User: The target is a bacterial polyketide cyclase/dehydrase/lipid transport protein: MKYSLKIIIDLPLKDTIDKMDTLENLKKWQDGLISARVISGNFGEQGAKTELKYDFGKRKITMIETILETEMPHHLIAEYRAPGVLNIQKNTFESTEDGKTVWRSENMFKFEGLGMKTLGLLMPGIFKKQSLKYMRDFKSFAESEIA

The starting nanobody, numbered sequentially along its chain, is: QVQLVESGGGLVQAGGSLRLSCAVSGRTSGIYARGWFRQAPGKEREFVATIFWGSGRTLYADSVKGRFTISRDTAKNMVFLQMNSLKIEDTALYYCAVEYLSSDVVVVSGDDDYYWGQGTQVTVSS

Predicted structure:
């Protein structure tokens, strides 16, 4: 399963990256995130691993983020692994002429096990909707702290 | 409306060089990026190179990296593709493209964000 999303952030590129690459900010814009802990390496650097725990009420999810490749401020490829789910996410960032940031997120999902394969087949839009929500929530978070 | 006119295609032997040009006219303000895509017979259109119009930063497909160079002339609203060390597999119809921005989050499907020219044929012979 693959999809790509694009959003404009009304901030300069450096400021956008600084807010996104700050571990302490993750809880401020990722609804449901209850814990983010670096378990290997340094946050945001190639090879770094971060444990992310989410609580969405009836479902609790633990993910391991691995930074596969980075050339900041322009791109970051990360892996997100949870039981039965692998997501490869390629993020790219570019400045606009008028000093804003374009964030493009390319997502690939692989599902394993009966439960996750069934969810991926019957409700493929659920992962895209969650990605849309987080990208909009980051935009709101980042832009509101300027004012 | 934006108009895109490609030129510089032709027949060339493997190992040779060509330079493609694209003149952009009409609506030229608000263009975020300009680039080149190509389509070989029986294949889907594929990304080749892009240049971000504000910063001048460039991106390349892995298959052309180190052989192709995208460049611009902002005063003339032109974008160029210098193609060196051409291979038979570079044979394709080459399209100039421009990308505009949207004010909200957009679901992107391949090349949906681009406005296209008519293309210029590049044929590489052995």
């Amino acid at each position: 399963m693959k999809y790509s999303l694009k959003i404009i952030i009304d901030l300069p590129l450096k400021d956008t990256i600084d807010k996104m690459d700050t571990l302490e900010n993750l809880k401020k814009w990722q609804d449901g995130l209850i814990s983010a802990r670096v378990i290997s390496g340094n946050f945001g650097e190639q090879g770094a691993k971060t444990e992310l725990k989410y609580d969405f009420g009836k479902r609790k999810i633990t993910m391991i983020e691995t930074i596969l490749e980075t050339e900041m401020p322009h791109h970051l490829i990360a892996e997100y692994r949870a039981p039965g789910v692998l997501n490869i996410q390629k993020n790219t960032f570019e400045s606009t002429e008028d000093g804003k940031t374009v964030w493009r997120s390319e997502n690939m999902f692989k599902f394993e096990g009966l439960g996750m394969k069934t969810l991926g087949l019957l409700m493929p839009g659920i992962f895209k909707k969650q990605s849309l929500k987080y990208m909009r929530d980051f935009k709101s978070f980042a832009e509101s702290e300027i004012a | 409306q934006v108009q895109l006119v490609e030129s510089g295609g032709g027949l060339v032997q493997a190992g040779g060089s060509l330079r493609l040009s694209c003149a952009v006219s009409g609506r030229t303000s608000g263009i975020y990026a300009r680039g080149w895509f190509r389509q070989a017979p029986g294949k889907e259109r594929e990304f080749v190179a892009t240049i971000f119009w504000g910063s001048g930063r460039t991106l390349y497909a892995d298959s052309v990296k180190g052989r192709f160079t995208i460049s611009r002339d902002t005063a003339k609203n032109m974008v160029f593709l210098q193609m060196n060390s051409l291979k038979i597999e570079d044979t394709a119809l080459y399209y100039c493209a421009v990308e505009y921005l949207s004010s909200d989050v957009v679901v992107v499907s391949g090349d949906d964000d681009y406005y296209w020219g008519q293309g210029t044929q590049v044929t590489v012979s052995s």

Advisor: All structures and binding outcomes here are computed predictions, not measurements.

User: Does binding survive asparagine in place of the nanobody's Arg57 and phenylalanine in place of its Leu101?

Advisor: Predicted binding weakens. CDR2 loses a positive charge and CDR3 gains an aromatic ring, but neither design docks reliably, so contacts cannot explain the decline. The starting design stays.

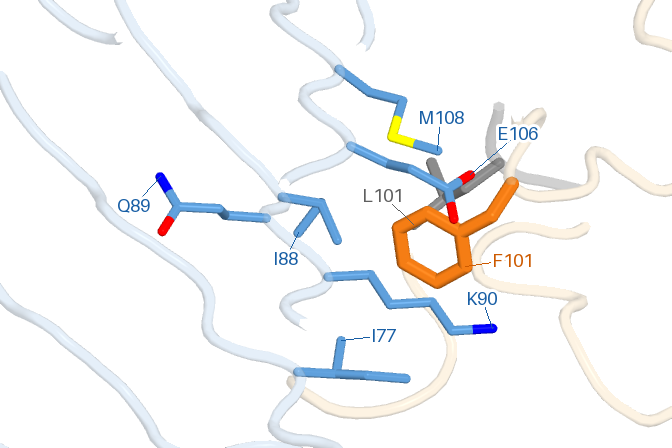
Phenylalanine in place of Leu101 near target Ile88, Lys90 and Met108, with the old binder overlaid on the new pose (old side chain gray, new orange, target residues blue). Only one of the repeated predictions is pictured each time, with dashes for its possible hydrogen bonds; the description keeps to bonds found in a majority of the models.

User: Does a variant with arginine in place of Ile31 and alanine in place of Arg57 show enhanced affinity?

Advisor: No, predicted affinity is diminished, and both changes are dropped. A positive charge effectively moves from CDR2 to CDR1, still with no dependable interface to interpret.

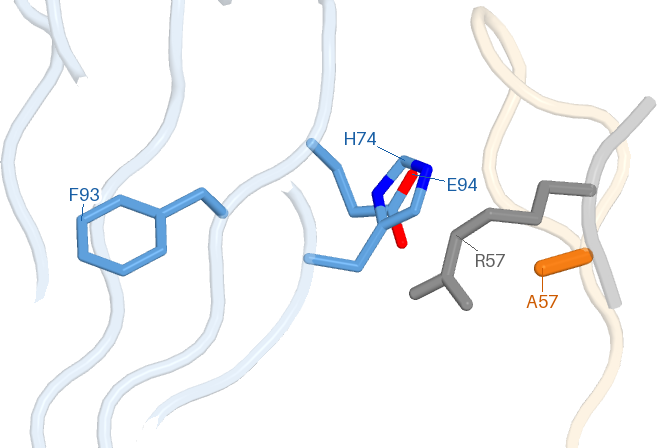
Alanine in place of Arg57, with target His74, Phe93 and Glu94.

User: How do leucine in place of Arg34, aspartate in place of Ser103 and proline in place of Val105 change affinity?

Advisor: They are predicted to raise it, and all three carry forward. A defined pose appears, with Pro105 in CDR3 forming a backbone hydrogen bond to target Ile8 and resting against target Lys139. The nanobody's Leu34 and Asp103 make no consistent contact. Proline may stiffen the loop for pairing with the target's strand, though no change is tested alone.

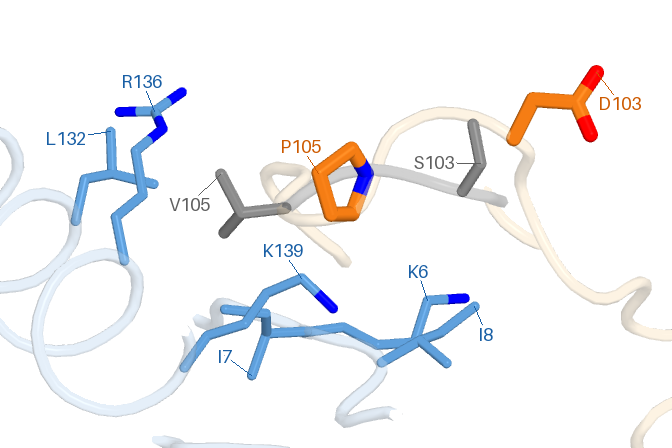
Proline in place of Val105 and aspartate in place of Ser103, with target Ile8, Arg136 and Lys139.

User: Do tryptophans in place of Tyr32 and Leu101, with leucine in place of Val106, reduce affinity?

Advisor: Yes, modelled affinity falls sharply, so they are discarded. Tyr32 lay against target Glu94 and Val102, Leu101 against target Ile8 and Thr96, and Val106 against target Ile7 and Leu132. The variant has no settled pose, perhaps because three larger side chains crowd these surfaces.

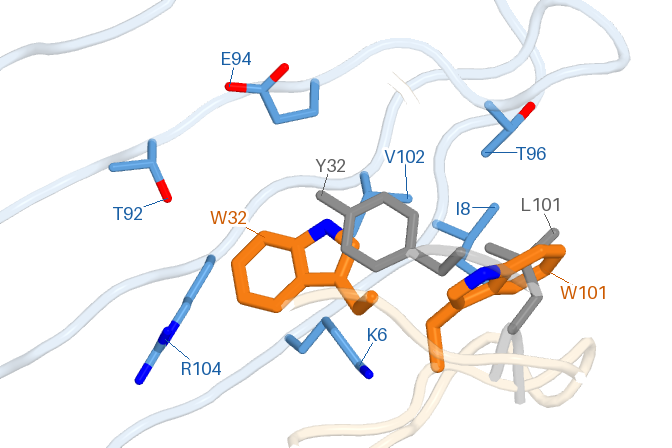
Tryptophans in place of Tyr32 and Leu101, with target Ile8, Glu94, Thr96 and Val102.

User: Would valine in place of Phe52, glutamine in place of Leu101 and tryptophan in place of Asp113 tighten or loosen the grip?

Advisor: Loosen it greatly, the prediction says, so none stays. The changes remove Phe52's ring from target Glu94, put a polar group where Leu101 met target Ile8, and eliminate Asp113's salt bridge to target Arg104. Any of these could explain why docking becomes uncertain.

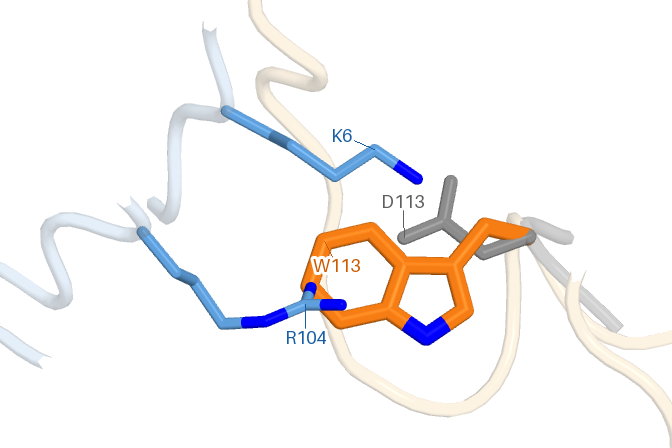
Tryptophan in place of Asp113, overlaid on the earlier pose beside target Lys6 and Arg104.

User: Does binding survive aspartate in place of Pro105, glutamate in place of Val106 and methionine in place of Val107?

Advisor: No, predicted binding weakens severely, and the round is set aside. This CDR3 stretch ran along the target's strand, bonding to the backbone of its Lys6 and Ile8. The variant finds no clear position, possibly because two new acids suit the greasy surface around target Ile7 and Leu132 poorly.

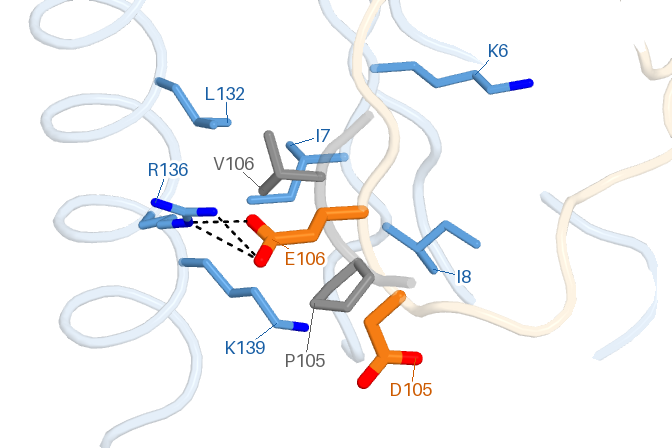
Aspartate in place of Pro105 and glutamate in place of Val106, with target Ile7, Ile8 and Leu132.

User: Do tyrosines in place of Phe52 and Arg57 enhance affinity over the best design so far?

Advisor: No, computed affinity is greatly diminished, and neither is kept. Both original residues touched target Glu94, Arg57 through a salt bridge, and Arg57 also hydrogen-bonded to target His74. Tyrosine cannot supply that charge, which may be why the pose becomes unreliable.

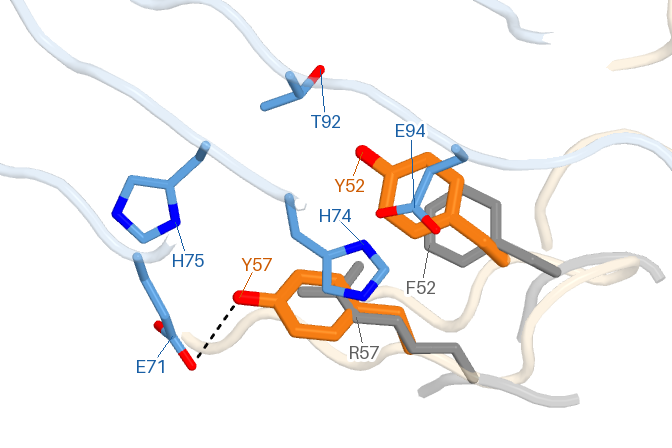
Tyrosines in place of Phe52 and Arg57, with target His74, His75 and Glu94.

User: How does valine in place of Gly54 change affinity?

Advisor: It is expected to lower it, so glycine stays. This CDR2 residue only grazed target Glu97, and the variant docks uncertainly. In this pose, the loop may not accommodate a branched side chain.

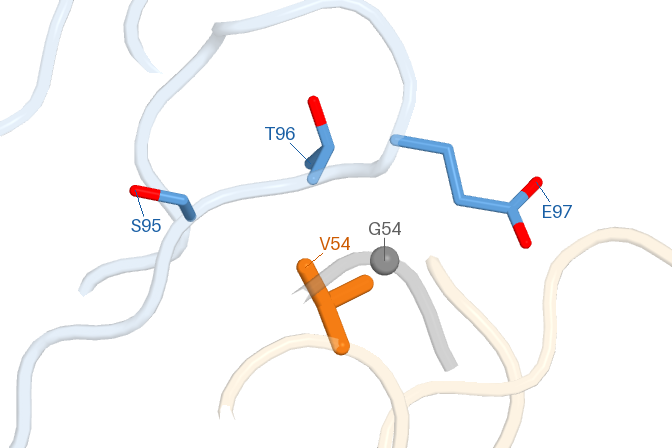
Valine in place of Gly54, with target Ser95, Thr96 and Glu97.

User: Do tyrosine in place of Arg57 and aspartate in place of Ser109 reduce affinity?

Advisor: Yes, predicted affinity drops steeply, and both are rejected. Arg57 paired with target Glu94, while Ser109 hydrogen-bonded to target Arg104 and the backbone of target Ser4. Disturbing CDR2 and CDR3 anchors together plausibly explains why no stable arrangement emerges.

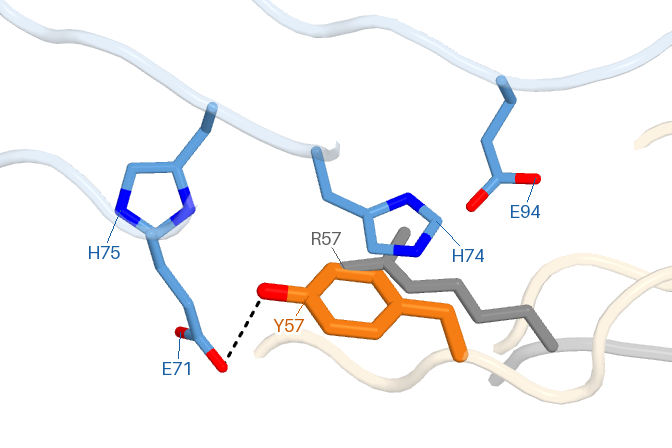
Tyrosine in place of Arg57, with target Glu71, His74 and Glu94.

User: Would asparagine in place of Gly54 tighten or loosen the grip?

Advisor: The modelled grip loosens markedly, and glycine again stays. Its faint contact with target Glu97 hardly explains losing a defined pose. Since polar and nonpolar replacements both do worse, glycine's smallness or flexibility may matter in this design.

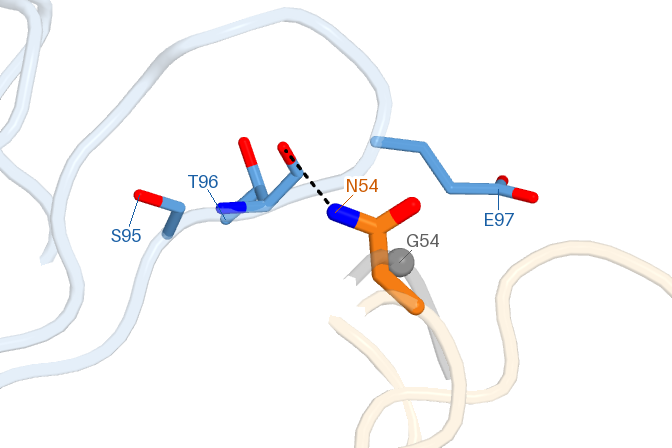
Asparagine in place of Gly54, with target Ser95, Thr96 and Glu97.

User: Does binding survive tyrosine in place of Leu101 and asparagine in place of Ser109 intact?

Advisor: Yes, predicted binding is about the same, so the best design so far stands. Tyr101 keeps leucine's contacts with target Ile8 and Thr96 and adds target Val102, while Asn109 lets go of target Ser4 and Arg104. New contacts elsewhere, including nanobody Trp53 against target Glu97, may help offset that loss.

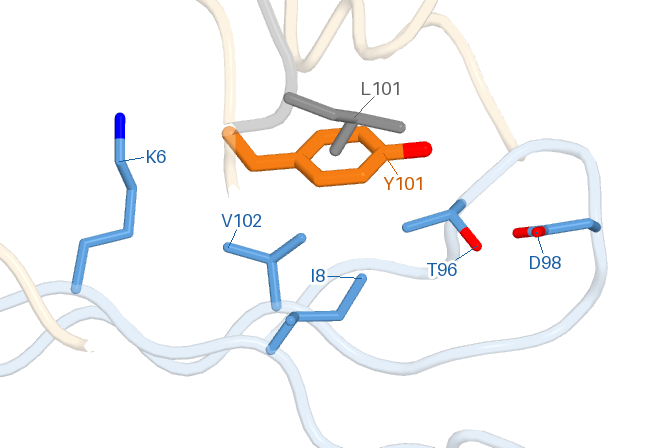
Tyrosine in place of Leu101, with target Ile8, Thr96 and Val102.

User: Does glutamate in place of Val107 enhance affinity?

Advisor: No, computed affinity is diminished, so valine remains. It lay against target Lys6, with their backbones hydrogen-bonded. Glutamate could in principle attract lysine, yet no convincing pose results. Valine's preference for strand geometry may matter more.

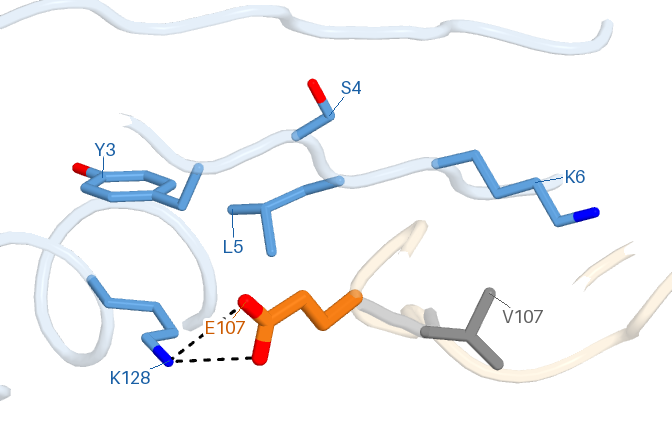
Glutamate in place of Val107, with target Leu5, Lys6 and Lys128.

User: How do arginine in place of Tyr100 and valine in place of Leu101 affect affinity?

Advisor: They raise predicted affinity, and both are kept. Tyr100 only brushed target Lys6, whereas Arg100 makes a backbone hydrogen bond with it. Val101 still touches target Ile8 but trades target Thr96 for Val102. The pose shifts: nanobody Ile31 and Trp53 gain hydrogen bonds to target Glu97, while Arg57 loses its hydrogen bond to target His74 and Asp113 its salt bridge to target Arg104. The benefit may come from this overall reseating.

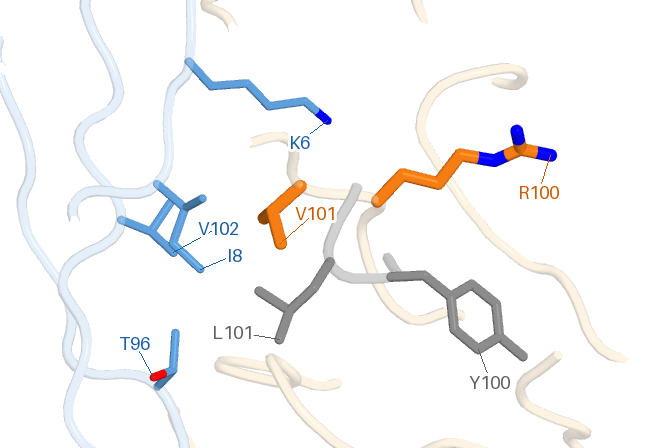
Arginine in place of Tyr100 and valine in place of Leu101, with target Lys6, Ile8 and Val102.

User: Do arginine in place of Ser29 and phenylalanine in place of Ile31 reduce affinity?

Advisor: No, modelled affinity increases, and both CDR1 changes carry forward. Ser29 merely skimmed target Asp98, but Arg29 lies against target Ile8 and forms a salt bridge with target Asp10. Phe31 retains isoleucine's backbone bond to target Glu97. The new charge pair may help, though the two changes are not tested separately.

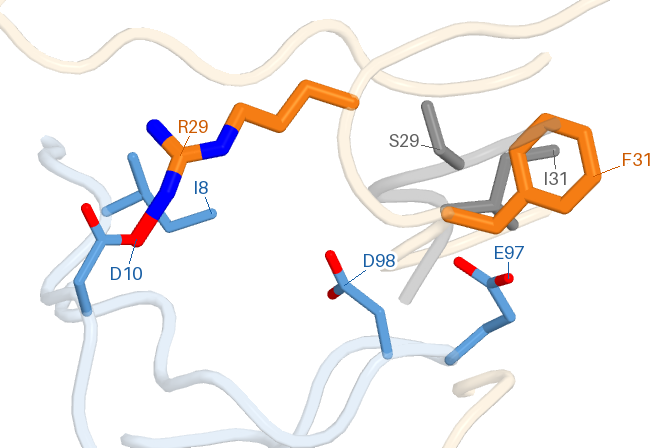
Arginine in place of Ser29 and phenylalanine in place of Ile31, with target Ile8, Asp10 and Glu97.

User: On this design, would valine in place of Gly54 tighten or loosen the grip?

Advisor: It tightens the predicted grip greatly and is adopted. Glycine here scarcely reached target Ser95 and Thr96, while valine nestles against both. Nanobody Arg27 and Trp53 also gain contacts with target Glu97. The same change hurt earlier, so the intervening changes and shifted pose probably give valine a space it can fill.

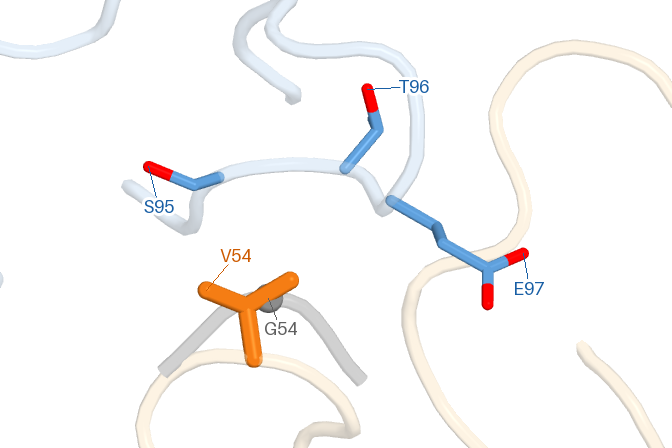
Valine in place of Gly54, with target Ser95, Thr96 and Glu97.

User: Does binding survive proline in place of Tyr32 and alanine in place of Ser102 intact?

Advisor: No, predicted binding weakens drastically, and both are dropped. Tyr32 covered target Glu94, Thr96 and Val102, whereas proline reaches only Val102. Nanobody Arg29 also leaves target Ile8 and Asp10 for Glu97 and Asp98. Ala102 preserves the backbone bond to target Ile8, which suggests, without proving, that the trouble lies in CDR1.

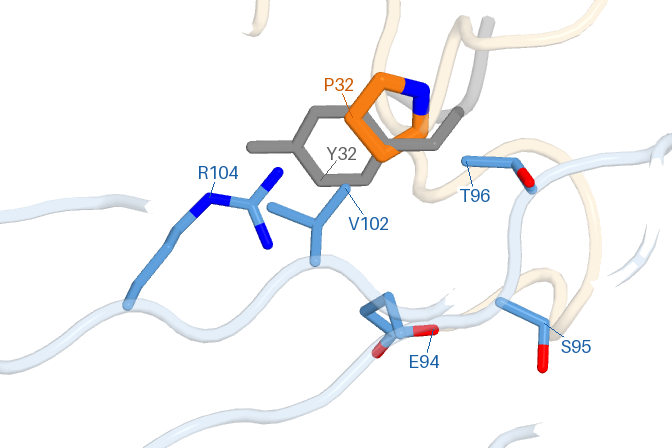
Proline in place of Tyr32, with target Glu94, Thr96 and Val102.

User: Do tyrosine in place of Arg57 and tryptophan in place of Asp104 enhance affinity?

Advisor: No, computed affinity is far lower, and neither is retained. Arg57's salt bridge to target Glu94 goes, and a bulky ring replaces an aspartate that hardly touched target Lys6 and Ile7. Either could account for the uncertain docking.

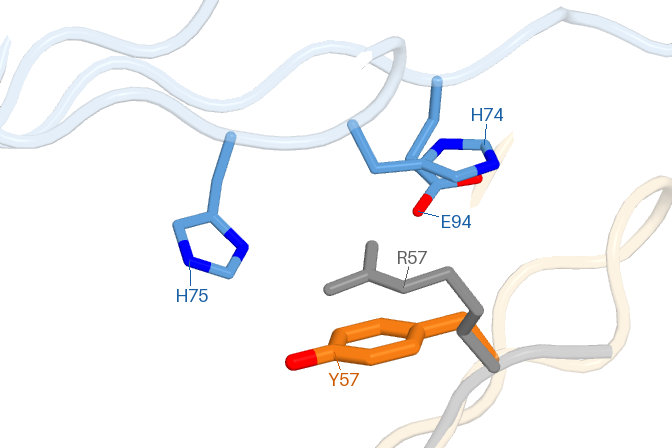
Tyrosine in place of Arg57, overlaid on the earlier pose beside target His74, His75 and Glu94.

User: Which design is best overall, and what does this target want?

Advisor: The best carries Arg29, Phe31, Leu34, Val54, Arg100, Val101, Asp103 and Pro105, and is predicted to bind far better than the start: QVQLVESGGGLVQAGGSLRLSCAVSGRTRGFYALGWFRQAPGKEREFVATIFWVSGRTLYADSVKGRFTISRDTAKNMVFLQMNSLKIEDTALYYCAVERVSDDPVVVSGDDDYYWGQGTQVTVSS

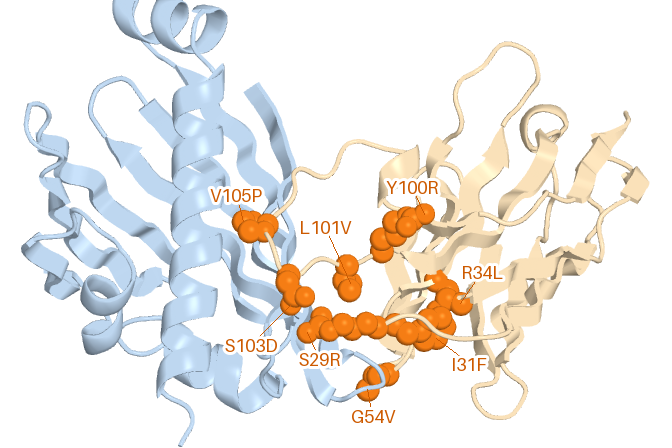
The final complex, target pale blue and binder pale orange, with side chains that differ from the start as orange spheres.

The predictions favor a CDR3 that pairs with the target's strand, with Ser102, Val106 and Val108 bonding to the backbone of target Ile8, Lys6 and Ser4 respectively. Compact nonpolar residues fill in around it: Val101 against target Ile8, and Pro105 and Val107 reaching the helix around target Leu132.

They also favor complementary charges. Nanobody Arg27, Arg29 and Arg57 meet target Glu97, Asp10 and Glu94, nanobody Glu99 meets target Lys6 and Arg104, and nanobody Asp103 meets target Lys139, despite lying near target Asp10. Aromatic residues at nanobody positions 32, 52 and 53 cover the target from Glu94 to Glu97, joined by valine at 54, which helps only in the later design.

The predictions argue against acids at nanobody positions 105 to 107, enlarging several packed side chains together, and replacing Tyr32 or Arg57, although most of that evidence comes from combined changes.